# Minibinder mutants against a TRM5/TYW2-like domain

The target is the TRM5/TYW2-like N-terminal domain-containing protein from a Candidatus Poseidoniales archaeon.

Target sequence: MRHLSVPRQETQQILSQLKAEFALPQGARVQPDPSDSKRTLIPVKEGAESELLSRYPVVHAEPLTPSPRTYRDHLSSFLSDREIASIEWPTRHEFVGDLILIKLDSKQREYGEIIGQAMLMQHARTRAVFEDRGRW

Starting binder: SDKLELLEKILQALRGLSKEEIEAAIEKILSEFEDDEDVRVRVRVFFSPDGNRFYIIIERSRRRDDDDQ

All structures and binding effects described here are computed, not measured.

## 1. L4E and R53K

Binder L4, in helix 1, touches target V96. Binder R53, in strand 2, hydrogen-bonds to the target backbone at L120, H123 and T126. The mutant is predicted to destabilize the complex and is dropped. It cannot be placed reliably, so contacts offer no explanation, though a glutamate may be unwelcome near the target's acidic D98.

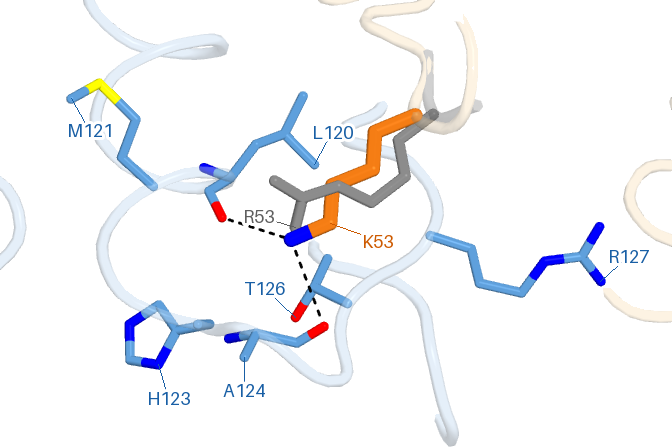
R53K near target L120, H123, T126 and R127, with the old side chain gray, the new one orange and target residues blue. Throughout, dashed lines are the polar contacts of just the one model drawn; the text follows the consensus of the predictions, so the two can differ.

## 2. Q12Y, F47G and R62V

On the binder, Q12 meets target R127, F47 hydrogen-bonds through its backbone to target Q117, and R62 lies against target W136. Predicted stability is essentially unchanged, so the starting design stays. G47 keeps the backbone bond, while Y12 and V62 find no lasting partner, suggesting that the original side chains contribute little.

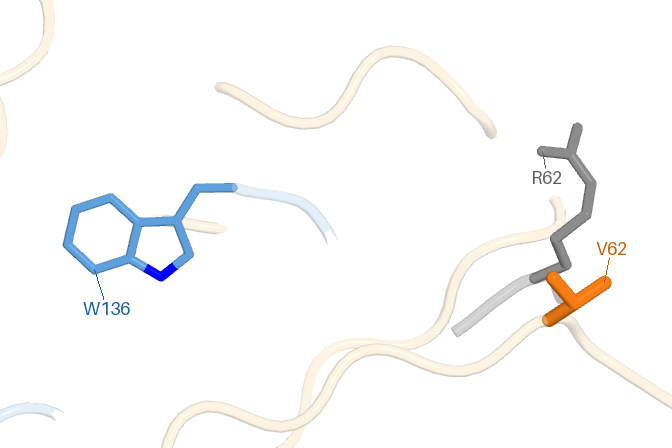
R62V beside target W136.

## 3. R53K, I56V and I57V

All lie in binder strand 2. R53 reaches the backbone around target H123, I56 pairs with target V129 and E131 and touches F130, and I57 meets target R133. This mutant is predicted to stabilize the complex and becomes the running best. K53 bonds to the backbone of target L120 and A124, and both valines preserve their predecessors' contacts. Lysine may suit the carbonyls at this helix end, and a potential repulsion between binder R44 and target R133 disappears, but no mutation is isolated.

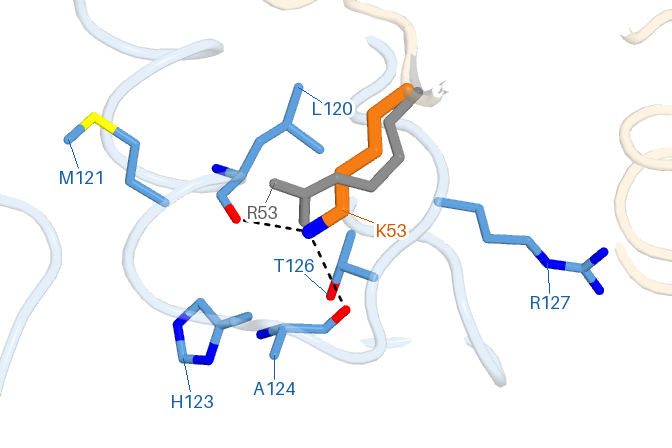
R53K among target L120, H123, A124, T126 and R127.

## 4. L4R and F54Y

Binder L4 now rests on target V96, L99 and L101, while binder F54 pairs with the backbone of target R127 and V129 and touches A128. The prediction is a more stable complex, and both mutations carry forward. R4 has no persistent target contact, and Y54 retains only the backbone pairing, so the contacts do not explain the gain.

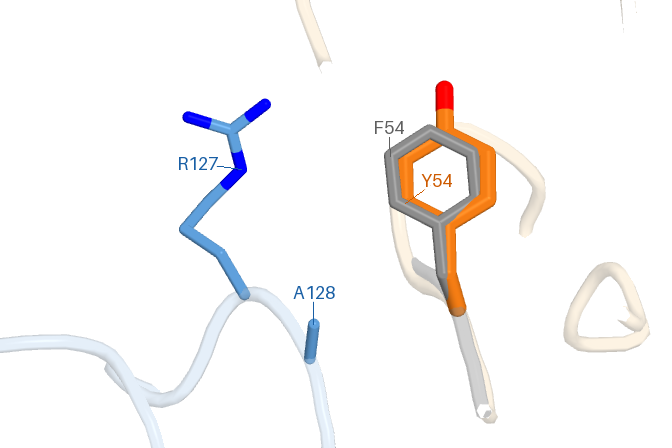
F54Y near target R127 and A128.

## 5. L7F, R15D and S48F

In binder helix 1, L7 touches target V96 and L99, and R15 has no regular partner. S48, in strand 1, grazes target Q117 and L120. Together the mutations are predicted to stabilize the complex, giving a new running best. F7 reaches target L99, L101, F130 and W136, D15 forms a salt bridge with target R127, and F48 covers target L120. Greater hydrophobic burial and complementary charge could both contribute.

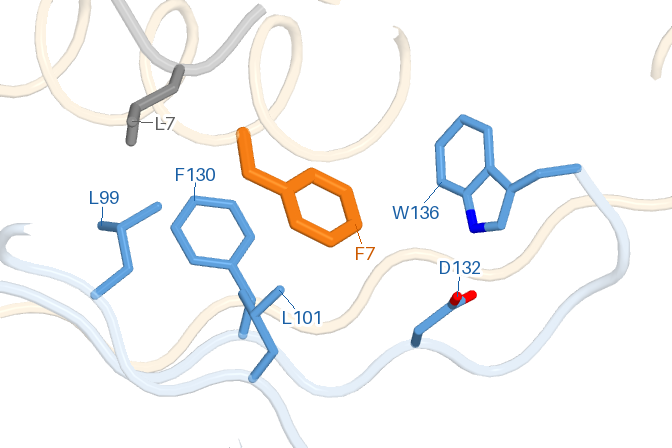
L7F near target L99, L101, F130 and W136, with the old binder overlaid on the new pose.

## 6. D50E, K53L and R60K

Binder loop residue D50 has no target partner. In strand 2, K53 bonds to the backbone of target A124 and T126, and R60 bonds to that of target R135 and touches W136. Destabilization is predicted, and the running best stands. E50 stays unengaged, L53 touches only target L120, and K60 only target G134. Lost hydrogen bonds are a likely cause, since leucine's side chain cannot donate any.

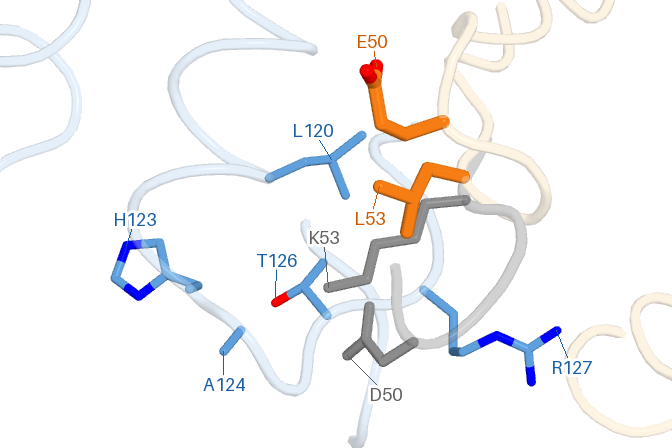
K53L and D50E, with target L120, H123, A124, T126 and R127.

## 7. L11M, K53F and R60I

Binder L11 sits against target L99 and R127, while K53 and R60 make the backbone bonds just described. The mutant is predicted to destabilize the complex severely and is discarded. No dependable binding arrangement emerges. Removing the hydrogen-bonding side chains may be responsible, but methionine at 11 could share the blame.

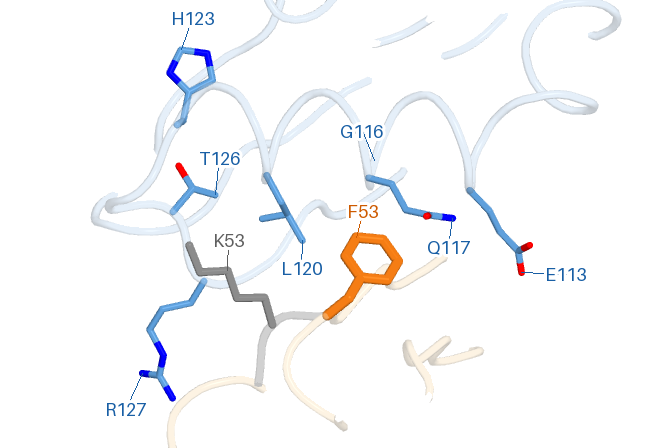
K53F near target Q117, L120, H123, T126 and R127.

## 8. F46L, E59D and R60H

Binder F46, in strand 1, skims target E113. E59 lies along target R133, and R60 engages target R135 and W136. A less stable complex is predicted, so these mutations are left behind. L46 meets E113, D59 stays beside R133, and H60 touches target G134 and W136 and pairs with R135 through its backbone. Such similar contacts leave the loss unexplained.

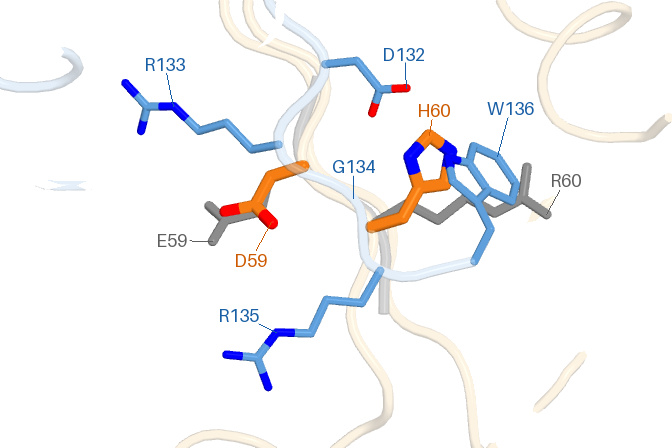
R60H and E59D alongside target D132, R133, G134, R135 and W136.

## 9. F46Y

Binder F46 makes only glancing contact with target E113. Adding a hydroxyl has no appreciable predicted effect, and phenylalanine stays. Y46 rests against E113 without a hydrogen bond, which may be why it adds nothing.

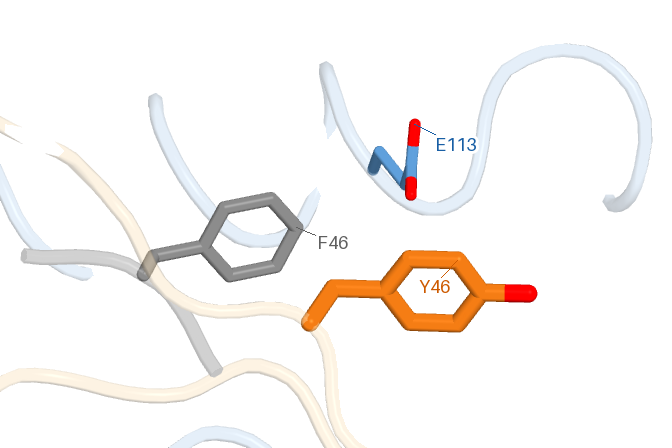
F46Y beside target E113, with the old binder overlaid on the new pose.

## 10. G51L

G51, in the loop between the binder's strands, has no sustained target contact. Leucine here is predicted to stabilize the complex and joins the running best. L51 contacts target M121, and nearby binder K53 gains a bond to the backbone of target H123. As a lone mutation, G51L earns the credit, probably by covering exposed hydrophobic surface and perhaps by settling K53.

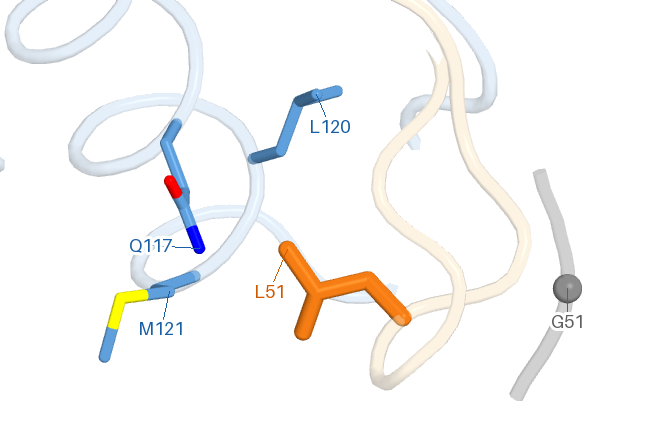
G51L near target Q117, L120 and M121, with the old binder overlaid on the new pose.

## 11. V39Y, F46K and R60T

Binder V39, in strand 1, is unengaged, F46 touches target E113, and R60 now forms a salt bridge with target D132. The predicted effect is neutral, and nothing carries forward. Y39 finds no partner, K46 stays against E113, and T60 pairs with the backbone of target G134 and R135. The binder shifts: its F7 leaves target V96 and L99, while its L14 reaches target F130. Gains and losses may cancel.

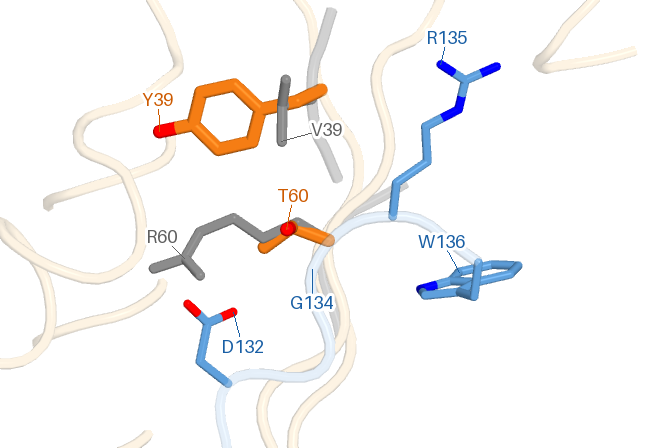
R60T and V39Y, with target D132, G134, R135 and W136.

## 12. E37P

E37 occupies a binder loop and has no target partner. Proline is predicted neither to stabilize nor to destabilize the complex, and is not kept. It too makes no contact, consistent with a position outside the interface.

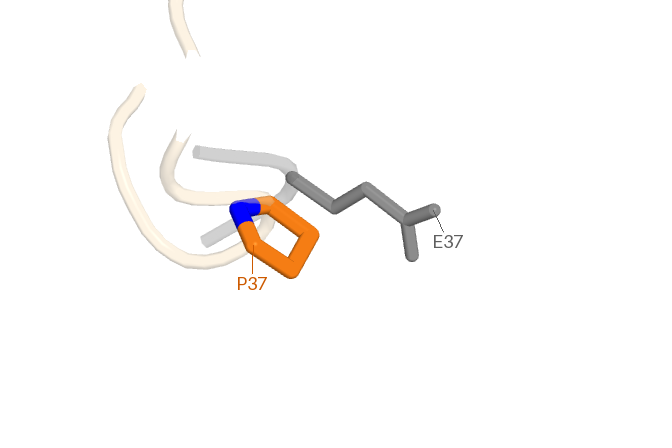
E37P, with no target residue close enough to show.

## 13. D15N, V56I and E59N

Binder D15 and E59 form salt bridges with target R127 and R133, respectively, and V56 touches target F130. Predicted stability holds roughly level, leaving the running best in place. N15 hydrogen-bonds to R127, N59 still lies along R133, and I56 mirrors valine's contacts. Neither salt bridge appears essential in this combination.

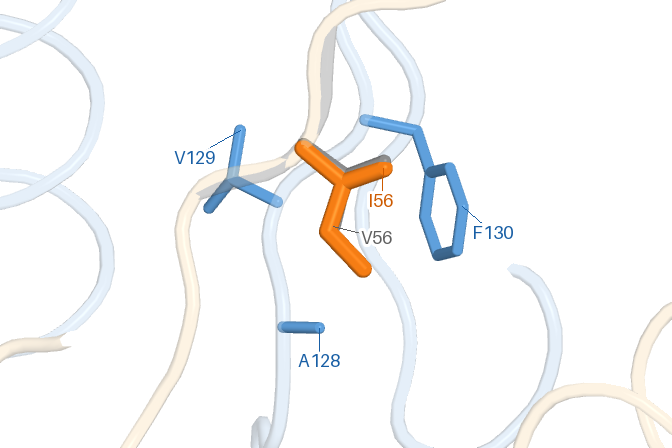
V56I beside target A128, V129 and F130.

## 14. F46Y

In the current running best, binder F46 rests against target E113. Tyrosine again makes little difference to predicted stability and is set aside. Y46 keeps that contact, while binder L11 loses touch with target D98 and R127. The hydroxyl seems to offer no advantage.

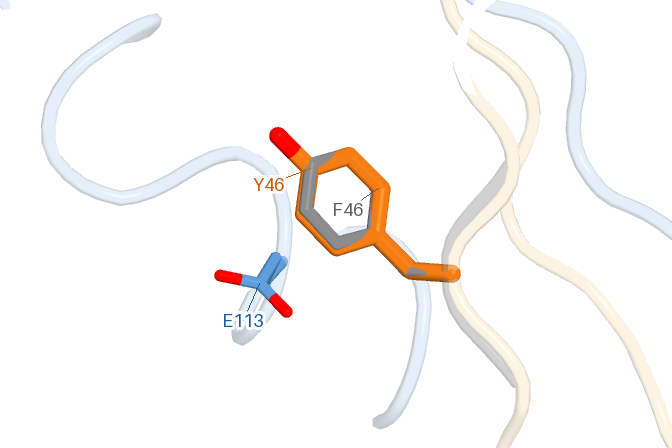
F46Y next to target E113.

## 15. L11M, F48E and V57N

Binder L11 contacts target D98, L99 and R127, F48 covers target Q117 and L120, and V57 meets target R133. Strong destabilization is predicted, and the mutant is dropped. M11 keeps most of leucine's contacts. E48 hydrogen-bonds to Q117 but leaves L120, N57 bonds to target E131, and binder E59 loses its salt bridge. The new polar bonds probably cannot repay the lost hydrophobic burial, though L11M also features in the other severe loss.

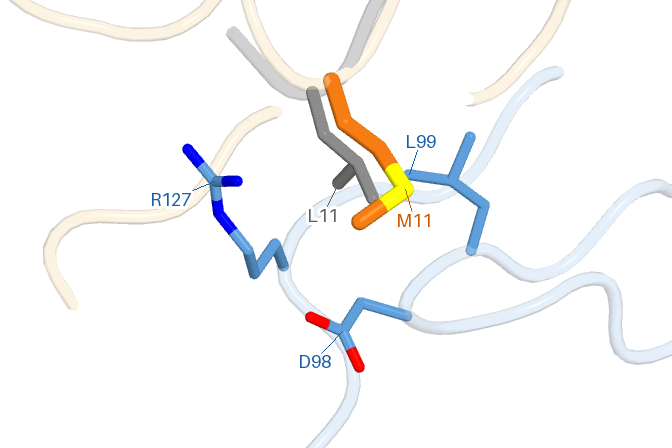
L11M near target D98, L99 and R127.

## 16. I10L, E34L and Y55F

Binder I10 touches target F130, and E34, in helix 2, has no target partner. Y55, in strand 2, lies against target G112, E113, G116 and V129 and hydrogen-bonds to E131. The combination is predicted to stabilize the complex and becomes the running best. L10 stays on F130, L34 remains unengaged, and F55 fills the same site without the hydrogen bond. The hydroxyl looks dispensable, but the contacts do not reveal the source of the gain.

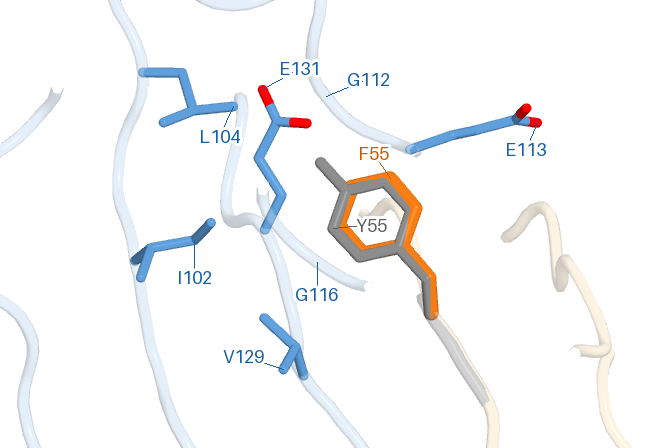
Y55F among target G112, E113, G116, V129 and E131.

## 17. L10M, V56M and S61F

Binder L10 and V56 both touch target F130, and S61 brushes target W136. These mutations are predicted to destabilize the complex and are not adopted. Both methionines still reach F130, but binder I26 loses it, and F61 finds no partner. Longer, flexible chains may fit around F130 less well than branched ones.

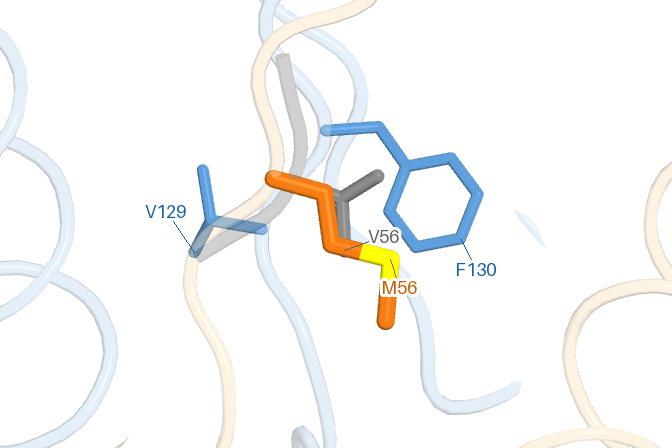
V56M beside target V129 and F130.

## 18. L11F, L51Y and V57I

Binder L11 meets target D98, L99 and R127, L51 touches target M121, and V57 lies against target R133. Predicted stability falls, so the running best is retained. F11 leaves D98 and binder F7 loses L99, while Y51 adds target Q117 and I57 stays on R133. A ring at 11 may crowd F7, although this is not tested alone.

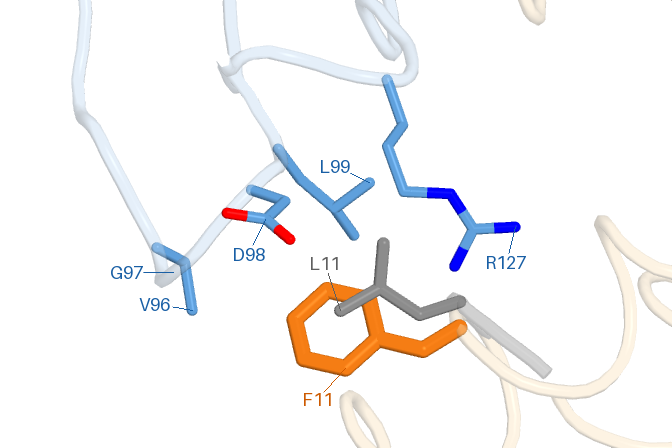
L11F near target V96, D98, L99 and R127.

## What the predictions favor

The best design overall is mutant 16, which accumulates the mutations of mutants 3, 4, 5, 10 and 16. It has a confidently modelled interface and is predicted to form a far more stable complex than the starting binder.

Final binder: SDKRELFEKLLQALDGLSKEEIEAAIEKILSEFLDDEDVRVRVRVFFFPDLNKYFVVIERSRRRDDDDQ

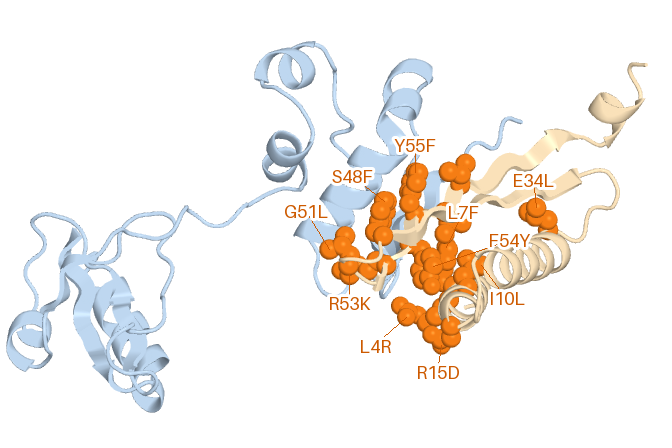
The final complex, with the target pale blue, the binder pale orange and side chains that differ from the start as orange spheres.

The predictions favor a binder strand, residues 54 to 58, paired backbone to backbone with target R127, V129, E131 and R133. Around it they favor hydrophobic side chains: F7 and L11 over target L99, L10 and valine or isoleucine at 56 against target F130, and F55 beside target G116. Binder F48 and L51 extend this cover to target L120 and M121, and only G51L shows a benefit on its own.

Among polar positions, the models favor a donor such as lysine at binder 53 for the target backbone from L120 to T126. Binder D15, E59 and R60 complement target R127, R133 and D132, but each can be replaced in some combination without predicted cost. Binder positions 37 and 46 appear tolerant.

The changes to avoid, all inferred from combined mutations, are hydrophobic residues at binder 53, methionine or phenylalanine at 11, methionines at 10 and 56, glutamate at 4, and polar replacements at 48 and 57.